# Reading a minibinder's interface with YbeY

The target is the endoribonuclease YbeY from a Candidatus Moranbacteria bacterium, possibly one domain of it, and the binder is a 63-residue minibinder.

Target sequence: MRVSLSLASAKLPAGVSETFLRSIIRRTCQEAFPKLFQESGRGVELEVAFVSDSRIAKLNHEYRGKEKPTDVLSFGEFEERGQVAKATAKTLTLGTLILSLPFIRRSAREDGVSWEREFVFVFSHGVLHLLGFDHEERMFAIQDMVTDHFAPLKKQK

Starting design: RREEIREEIKARLREVKEENPGISDEDLLLVFVELIKIFYLKYGVLPFNIYTRDGKVKGFPPQ

Computed backbone of the complex, before any changes:
């Protein structure tokens, strides 16, 4: 499965490689639409940007009317997941994700999980929105599967 | 058409970058968001499905 990833940020954070981002995107798409991305060999393209807390808070204020940091903003080209399932293009243009790593690192500390687990959780969430998912049980199930794959919890026996 | 507006926004972002070669990536993102707002105010259409952590964005506050 081809992933065409454009990075608008000049610098990737420590521990985040382009290869890592591509694998999360690939796994998320394949879990969400196995016939489309595993069997048919369709590809995706998207843009990803990493911004400061203050910048993402300013961007979030434009939409919510209150200035608050958030972890992710997504700007998707598909309105709903049914449109993705019916897509005929060889490469699907998903849209743009904007993330705040400082926010993600704080959330990881507050939740008592590794920053890698919190990152995969937030990033896969954003990718699922670009795939046309709304907040629904299937979206959360896929998000959990992807997160557990890349950054499993250590204490479970 | 949301698709036509998306292509127009992309074209305008290319123009901004060409006219301002020293522009930062974060400033380009602000231009991107402002263009979405401008087209929404002009045509009443969000050209992207926009999600925050709290859910789907349906429009901009008045002003």

Every structure and binding effect here is a computed prediction, with no experimental measurement behind it.

The starting binder lays its second helix across target Ala49, Val51, Arg55, Leu59, Tyr63 and Phe75. A short binder strand, residues 49 to 51, pairs with the target backbone at Ser74 and Gly76. From the first helix, binder Arg2, Arg6 and Lys10 form salt bridges with target Glu77 and Glu79.

Each variant mutates the working design, the best binder so far, and is compared with it.

## Variant 1

What happens with p.Leu30Pro in the second helix and p.Phe48Tyr in the loop before the strand?

Prediction: Binding is stronger, and both mutations enter the working design.

Leu30 rests on target Arg55 and Leu59, which the compact proline only grazes. Tyr48 keeps the ring's contacts with target Phe75 and Glu77 and adds Gly76. Elsewhere, binder Tyr51 gains a hydrogen bond to target Asp134. The helix may settle better with less bulk, but neither mutation can be credited alone.

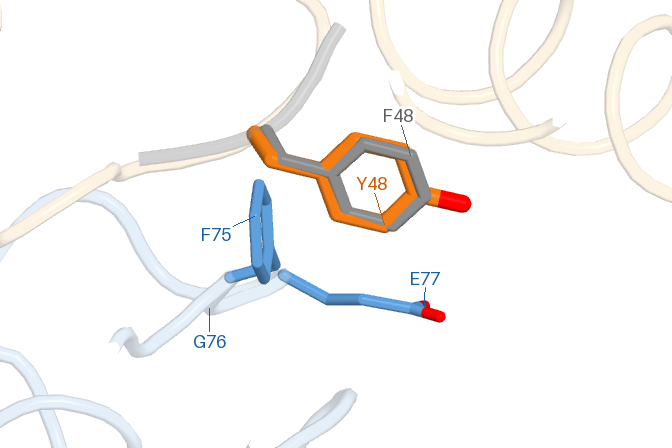
The p.Phe48Tyr site with target Phe75, Gly76 and Glu77, showing the old side chain in gray, the new in orange and target residues in blue. Each close-up shows one of several predicted models, with close polar atoms joined by dashes; the description keeps to bonds found in a majority of the models.

## Variant 2

How does the binder respond to p.Leu29Thr in the second helix and p.Asn49Ser in the strand?

Prediction: The modelled interaction gets stronger, so both are carried forward.

Thr29 keeps leucine's contact with target Ile98 and adds Val51. Ser49 retains hydrogen bonds to the target backbone at Gly76 and Phe78 but lets go of Glu79. Binder Asp25 and Glu26 gain hydrogen bonds to the backbone of target Phe50 and Ser52, respectively, suggesting that the helix's first turn now seats better.

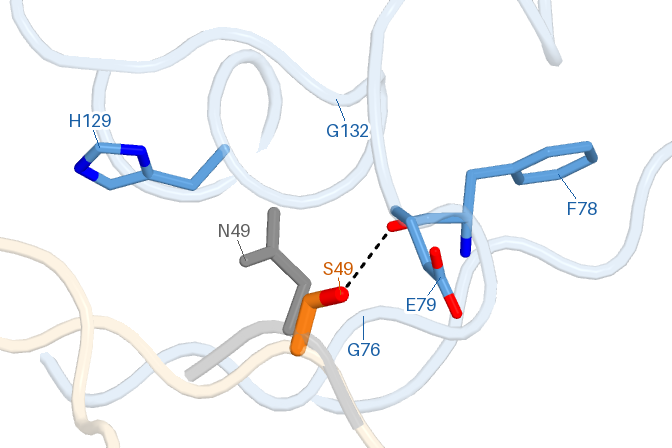
The p.Asn49Ser site with target Gly76, Phe78 and Glu79.

## Variant 3

What follows from p.Arg2His in the first helix and p.Asp25Asn at the start of the second?

Prediction: Binding is much weaker, and the working design stays.

His2 loses arginine's salt bridge to target Glu79. Asp25 hydrogen-bonds to the backbone of target Ala8 and Phe50, whereas Asn25 merely leans on Ala8. A charged carboxylate generally accepts hydrogen bonds better than a neutral amide, though either loss could matter here.

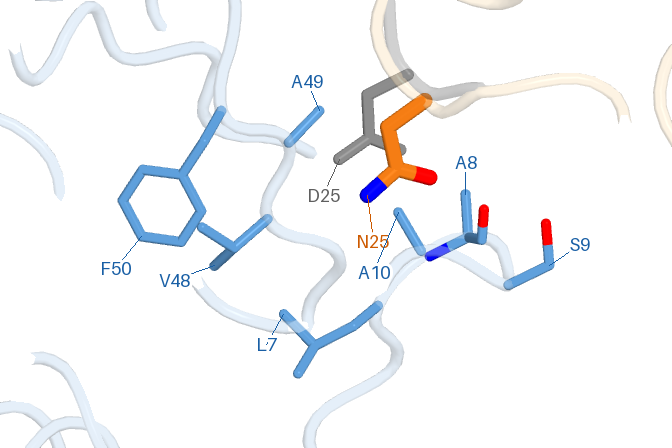
The p.Asp25Asn site with target Ala8, Ala49 and Phe50.

## Variant 4

What if p.Thr29Leu and p.Pro30Leu restore the second helix's original leucines?

Prediction: The modelled interaction gets much weaker, so Thr29 and Pro30 remain.

Leu29 trades target Val51 for Ala49, and Leu30 extends beyond Arg55 to Lys58 and Leu59. Yet binder Asp25 loses its hydrogen bond to target Phe50, and binder Glu26 loses one to Ser52. The added bulk plausibly displaces these polar anchors.

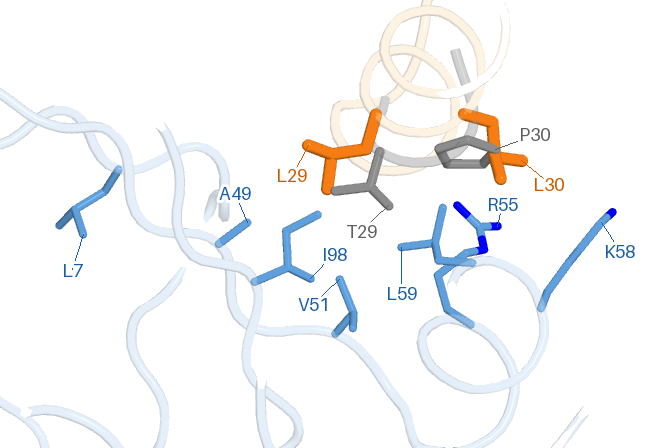
The p.Thr29Leu and p.Pro30Leu sites with target Ala49, Val51, Arg55, Leu59 and Ile98.

## Variant 5

How do p.Phe32Met in the second helix and p.Tyr48Trp in the loop fare?

Prediction: Binding comes out weaker, and neither is kept.

Phe32 touches target Phe75 and Thr96, while Met32 reaches only Phe75. Trp48 meets the same target residues as tyrosine, Phe75, Gly76 and Glu77, so its larger ring finds no new partner. These contacts do not reveal which mutation is responsible.

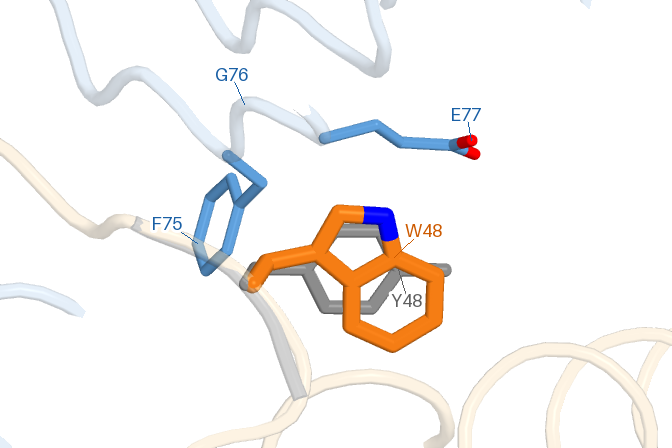
The p.Tyr48Trp site with target Phe75, Gly76 and Glu77.

## Variant 6

What comes of p.Ile50Leu in the strand and p.Asp54Ser in the loop after it?

Prediction: Binding is essentially unchanged, and the working design stands.

Like isoleucine, Leu50 sits against target Tyr63 and Phe75, which seem to accept either hydrocarbon shape. Position 54 only skims the target, near His135, with either side chain.

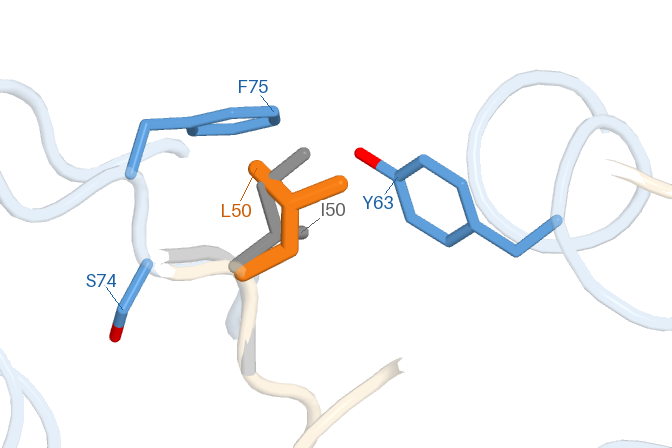
The p.Ile50Leu site with target Tyr63, Ser74 and Phe75.

## Variant 7

What is the effect of p.Val33Leu in the second helix with p.Thr52His just past the strand?

Prediction: The modelled interaction gets weaker, and both are dropped.

Leu33 keeps valine's contacts with target Leu59, Tyr63 and Phe75 but loses Glu62. His52 still touches target Arg64, but lacks threonine's hydrogen bond to it and the contact with Leu73. Both sites may suit the shorter, branched originals.

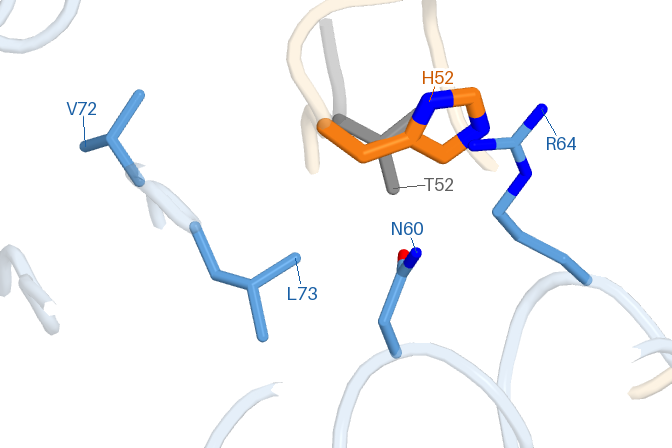
The p.Thr52His site with target Arg64 and Leu73.

## Variant 8

Where do p.Arg6Lys in the first helix and p.Leu28Lys in the second lead?

Prediction: Binding is far weaker, so the working design is retained.

Lys6 preserves the salt bridge to target Glu77. Lys28 gives up leucine's nonpolar contacts with target Leu7 and Ala8 and pairs with Glu47. An exposed salt bridge may be poor compensation for hydrophobic packing, although Lys6 could share the blame.

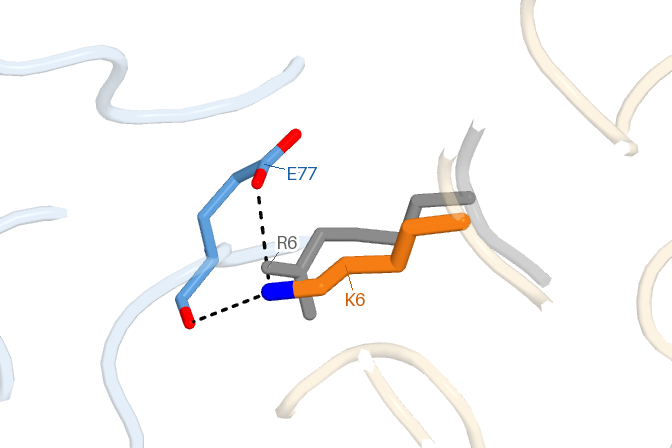
The p.Arg6Lys site with target Glu77.

## Variant 9

What happens when p.Asp25His in the second helix accompanies p.Ile50Leu in the strand?

Prediction: The modelled interaction becomes much weaker, and the pair is set aside.

His25 keeps a hydrogen bond to the backbone of target Ala8 but loses the one to Phe50. Binder Glu26 also loses its salt bridge to target Arg55. Leu50 again meets target Tyr63 and Phe75, and since variant 6 tolerates it, histidine is the likelier cause.

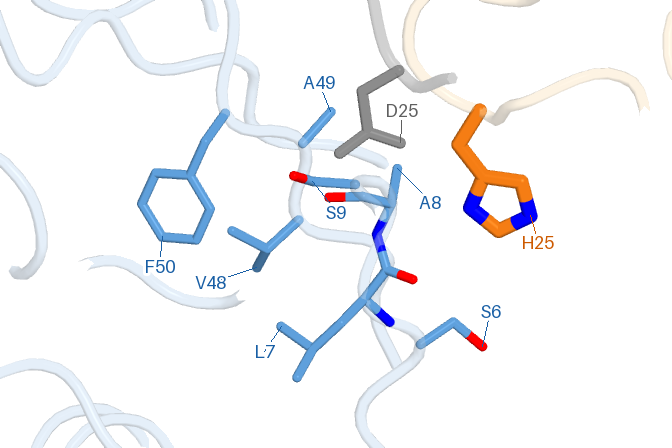
The p.Asp25His site with target Ala8, Ala49 and Phe50.

## Variant 10

How does the second helix take p.Glu26Leu together with p.Val33Leu?

Prediction: Binding is much weaker, and neither mutation goes forward.

Glu26 hydrogen-bonds to target Ser52 and forms a salt bridge with Arg55. Leucine's side chain can do neither, and only brushes target Ala8 and the Ala49 to Val51 stretch. Leu33 again loses target Glu62. Removing the polar network probably costs a great deal, though its share is not isolated.

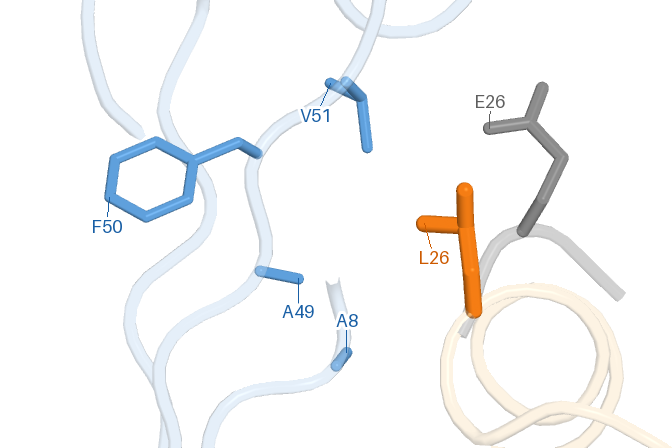
The p.Glu26Leu site with target Ala8, Ala49, Phe50 and Val51, the old binder overlaid on the new pose.

## Variant 11

What do p.Phe32Leu in the second helix and p.Tyr48Phe in the loop bring?

Prediction: The modelled interaction holds about steady, leaving the working design in place.

Leu32 keeps target Phe75 and loses Thr96, while Phe48 matches tyrosine's contacts with target Phe75, Gly76 and Glu77. Neither the Thr96 contact nor the tyrosine hydroxyl appears essential, so losing Thr96 is unlikely to explain variant 5 by itself.

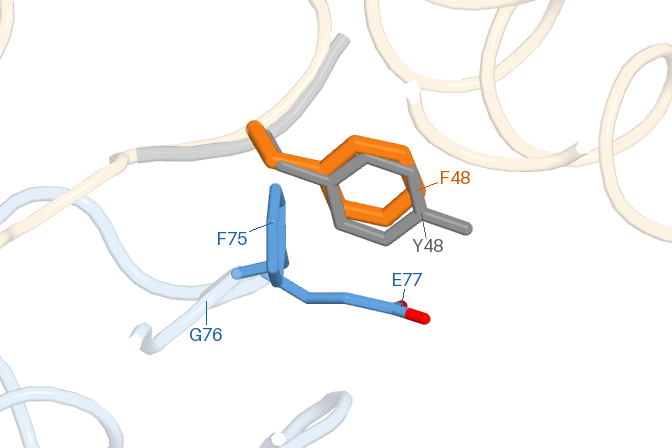
The p.Tyr48Phe site with target Phe75, Gly76 and Glu77.

## Variant 12

What results from p.Asp25His in the second helix with p.Pro62Asp in the binder's tail?

Prediction: Binding is far weaker, and both are discarded.

His25 lies against target Ala8, Ser9 and Ala49 without either of aspartate's hydrogen bonds. Asp62 abandons proline's contacts with target Tyr63 and Arg64. Those also vanish in variant 11 at no evident cost, which again points toward position 25.

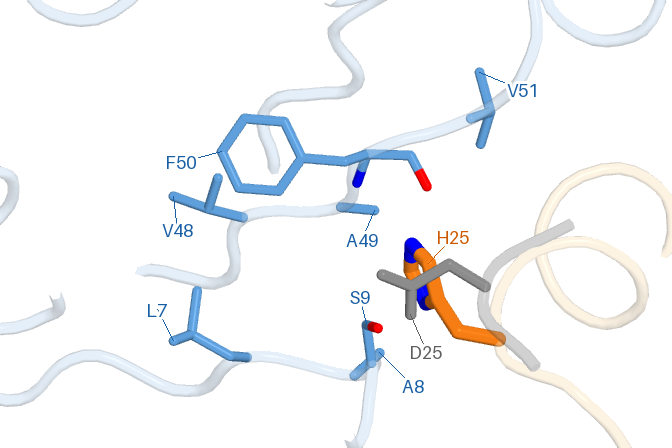
The p.Asp25His site with target Ala8, Ser9, Ala49 and Phe50.

## Variant 13

How do p.Ser24Pro, just before the second helix, and p.Phe32His within it turn out?

Prediction: The modelled interaction gets far weaker, so the working design carries on.

Pro24 loses serine's faint touch on target Ala8. His32 makes no lasting contact, leaving target Phe75 and Thr96, perhaps because it is too polar for this patch. Proline could also disturb the helix's start, where binder Asp25 loses its bond to target Phe50 and binder Glu26 its salt bridge to Arg55.

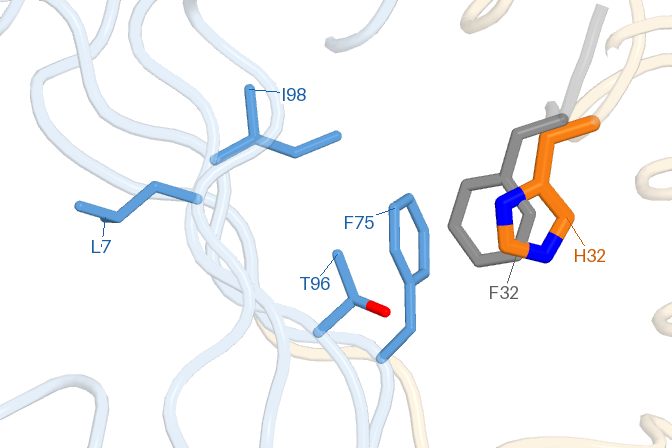
The p.Phe32His site with target Phe75 and Thr96.

## Variant 14

What about p.Asp25Phe in the second helix with p.Thr52Asp after the strand?

Prediction: Binding is weaker, and the pair is not adopted.

Phe25 spreads over target Ala8, Glu47, Ala49 and Thr96, but its ring cannot replace aspartate's hydrogen bonds. Asp52 leaves target Leu73, forming a salt bridge to Arg64 and a hydrogen bond to Asn60. These gains apparently fall short of the losses, which include binder Glu26's bonds to target Ser52.

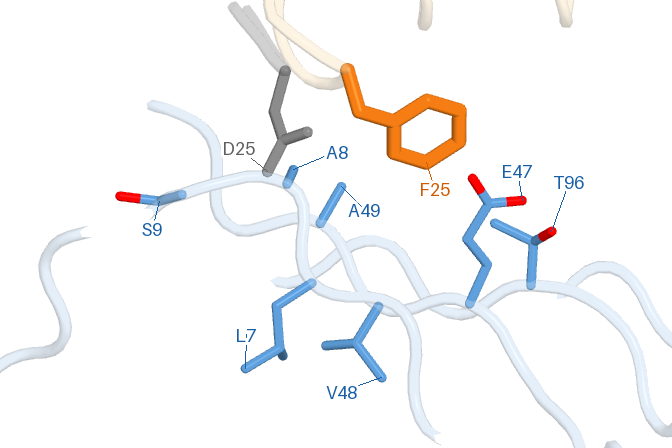
The p.Asp25Phe site with target Ala8, Glu47, Ala49 and Thr96.

## Variant 15

What follows p.Lys10Gln in the first helix and p.Tyr48Lys in the loop?

Prediction: The modelled interaction is much weaker, and neither is retained.

Gln10 lacks the charge behind lysine's salt bridge to target Glu77, and Lys48 lacks the ring that covers target Phe75, Gly76 and Glu77. The complex cannot be modelled reliably, so the new contacts are unknown and either removal could be responsible.

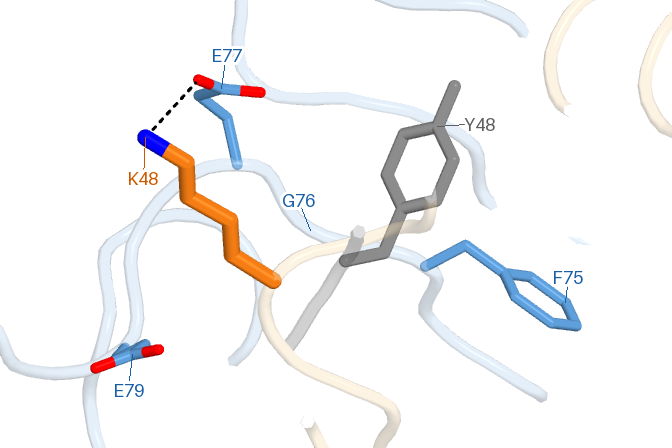
The p.Tyr48Lys site with target Phe75, Gly76 and Glu77.

## Variant 16

How does the binder fare with p.Arg1Met at its N-terminus and p.Tyr51Phe in the strand?

Prediction: Binding is stronger, and this becomes the working design.

Neither residue at position 1 holds on to the target. Phe51 keeps tyrosine's backbone pairing with target Ser74 and its contacts with His129 and Asp134. Shedding a hydroxyl with no steady partner in the previous working design may make the ring easier to bury, but the contacts do not explain the gain.

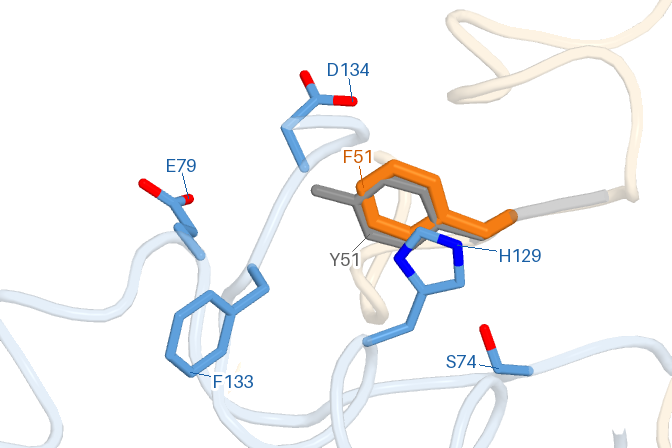
The p.Tyr51Phe site with target Ser74, His129 and Asp134.

## Variant 17

What happens when p.Glu26Arg and p.Lys37Asp reverse two charges on the second helix?

Prediction: The modelled interaction gets much weaker, and the working design is unchanged.

Arg26 loses glutamate's bonds to target Ser52 and Arg55, only grazing Ala8, Phe50 and Val51. Asp37 replaces a salt bridge to target Glu62 with a close pairing of negative charges. Both reversals plausibly contribute.

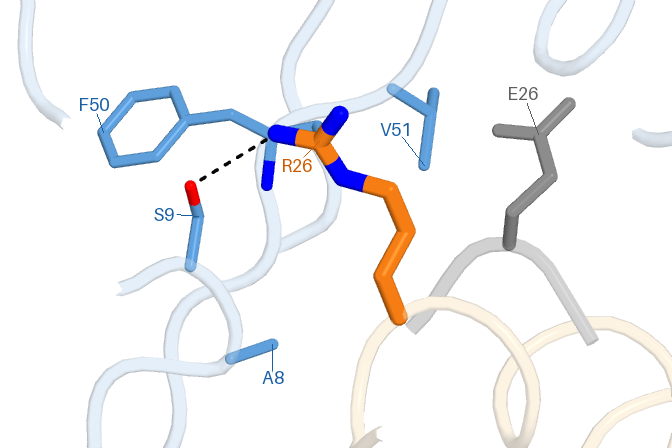
The p.Glu26Arg site with target Ala8, Phe50 and Val51, the old binder overlaid on the new pose.

## The final design

Variant 16 is the best overall, carrying p.Arg1Met, p.Leu29Thr, p.Leu30Pro, p.Phe48Tyr, p.Asn49Ser and p.Tyr51Phe. Its predicted binding is much stronger than the starting design's, and its interface is modelled with confidence.

Final sequence: MREEIREEIKARLREVKEENPGISDEDLTPVFVELIKIFYLKYGVLPYSIFTRDGKVKGFPPQ

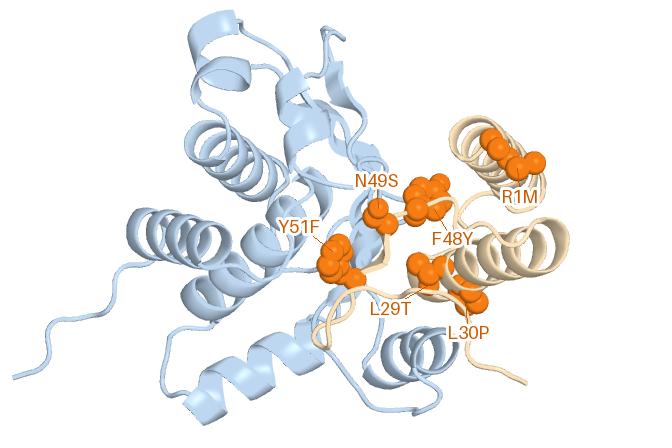
The final complex, with the target pale blue, the binder pale orange and side chains that differ from the start as orange spheres.

## What this target wants

Because the mutations come in pairs, preferences at single positions are inferences. The predictions favor an acidic start to the binder's second helix, with Asp25 bonding to the target backbone at Phe50 and Glu26 engaging target Ser52 and Arg55. Every variant replacing either has weaker predicted binding. Compact Thr29 and Pro30 seem to help these anchors seat.

They also favor nonpolar packing: binder Leu28 against target Ala8, Val33 against target Leu59 and Tyr63, and phenylalanine or leucine at 32 against target Phe75. Around that same Phe75, tyrosine or phenylalanine suits binder position 48, and isoleucine or leucine suits 50. The binder strand should keep its pairing with target Ser74 and Gly76, with Phe51 beside target His129 and Thr52 reaching target Arg64. Positive charges at binder positions 2, 6, 10 and 37 complement target Glu79, Glu77 and Glu62.

The predictions argue against reversing the salt-bridge charges, putting polar or charged side chains at the nonpolar sites, and adding bulk at the expense of the helix's hydrogen bonds.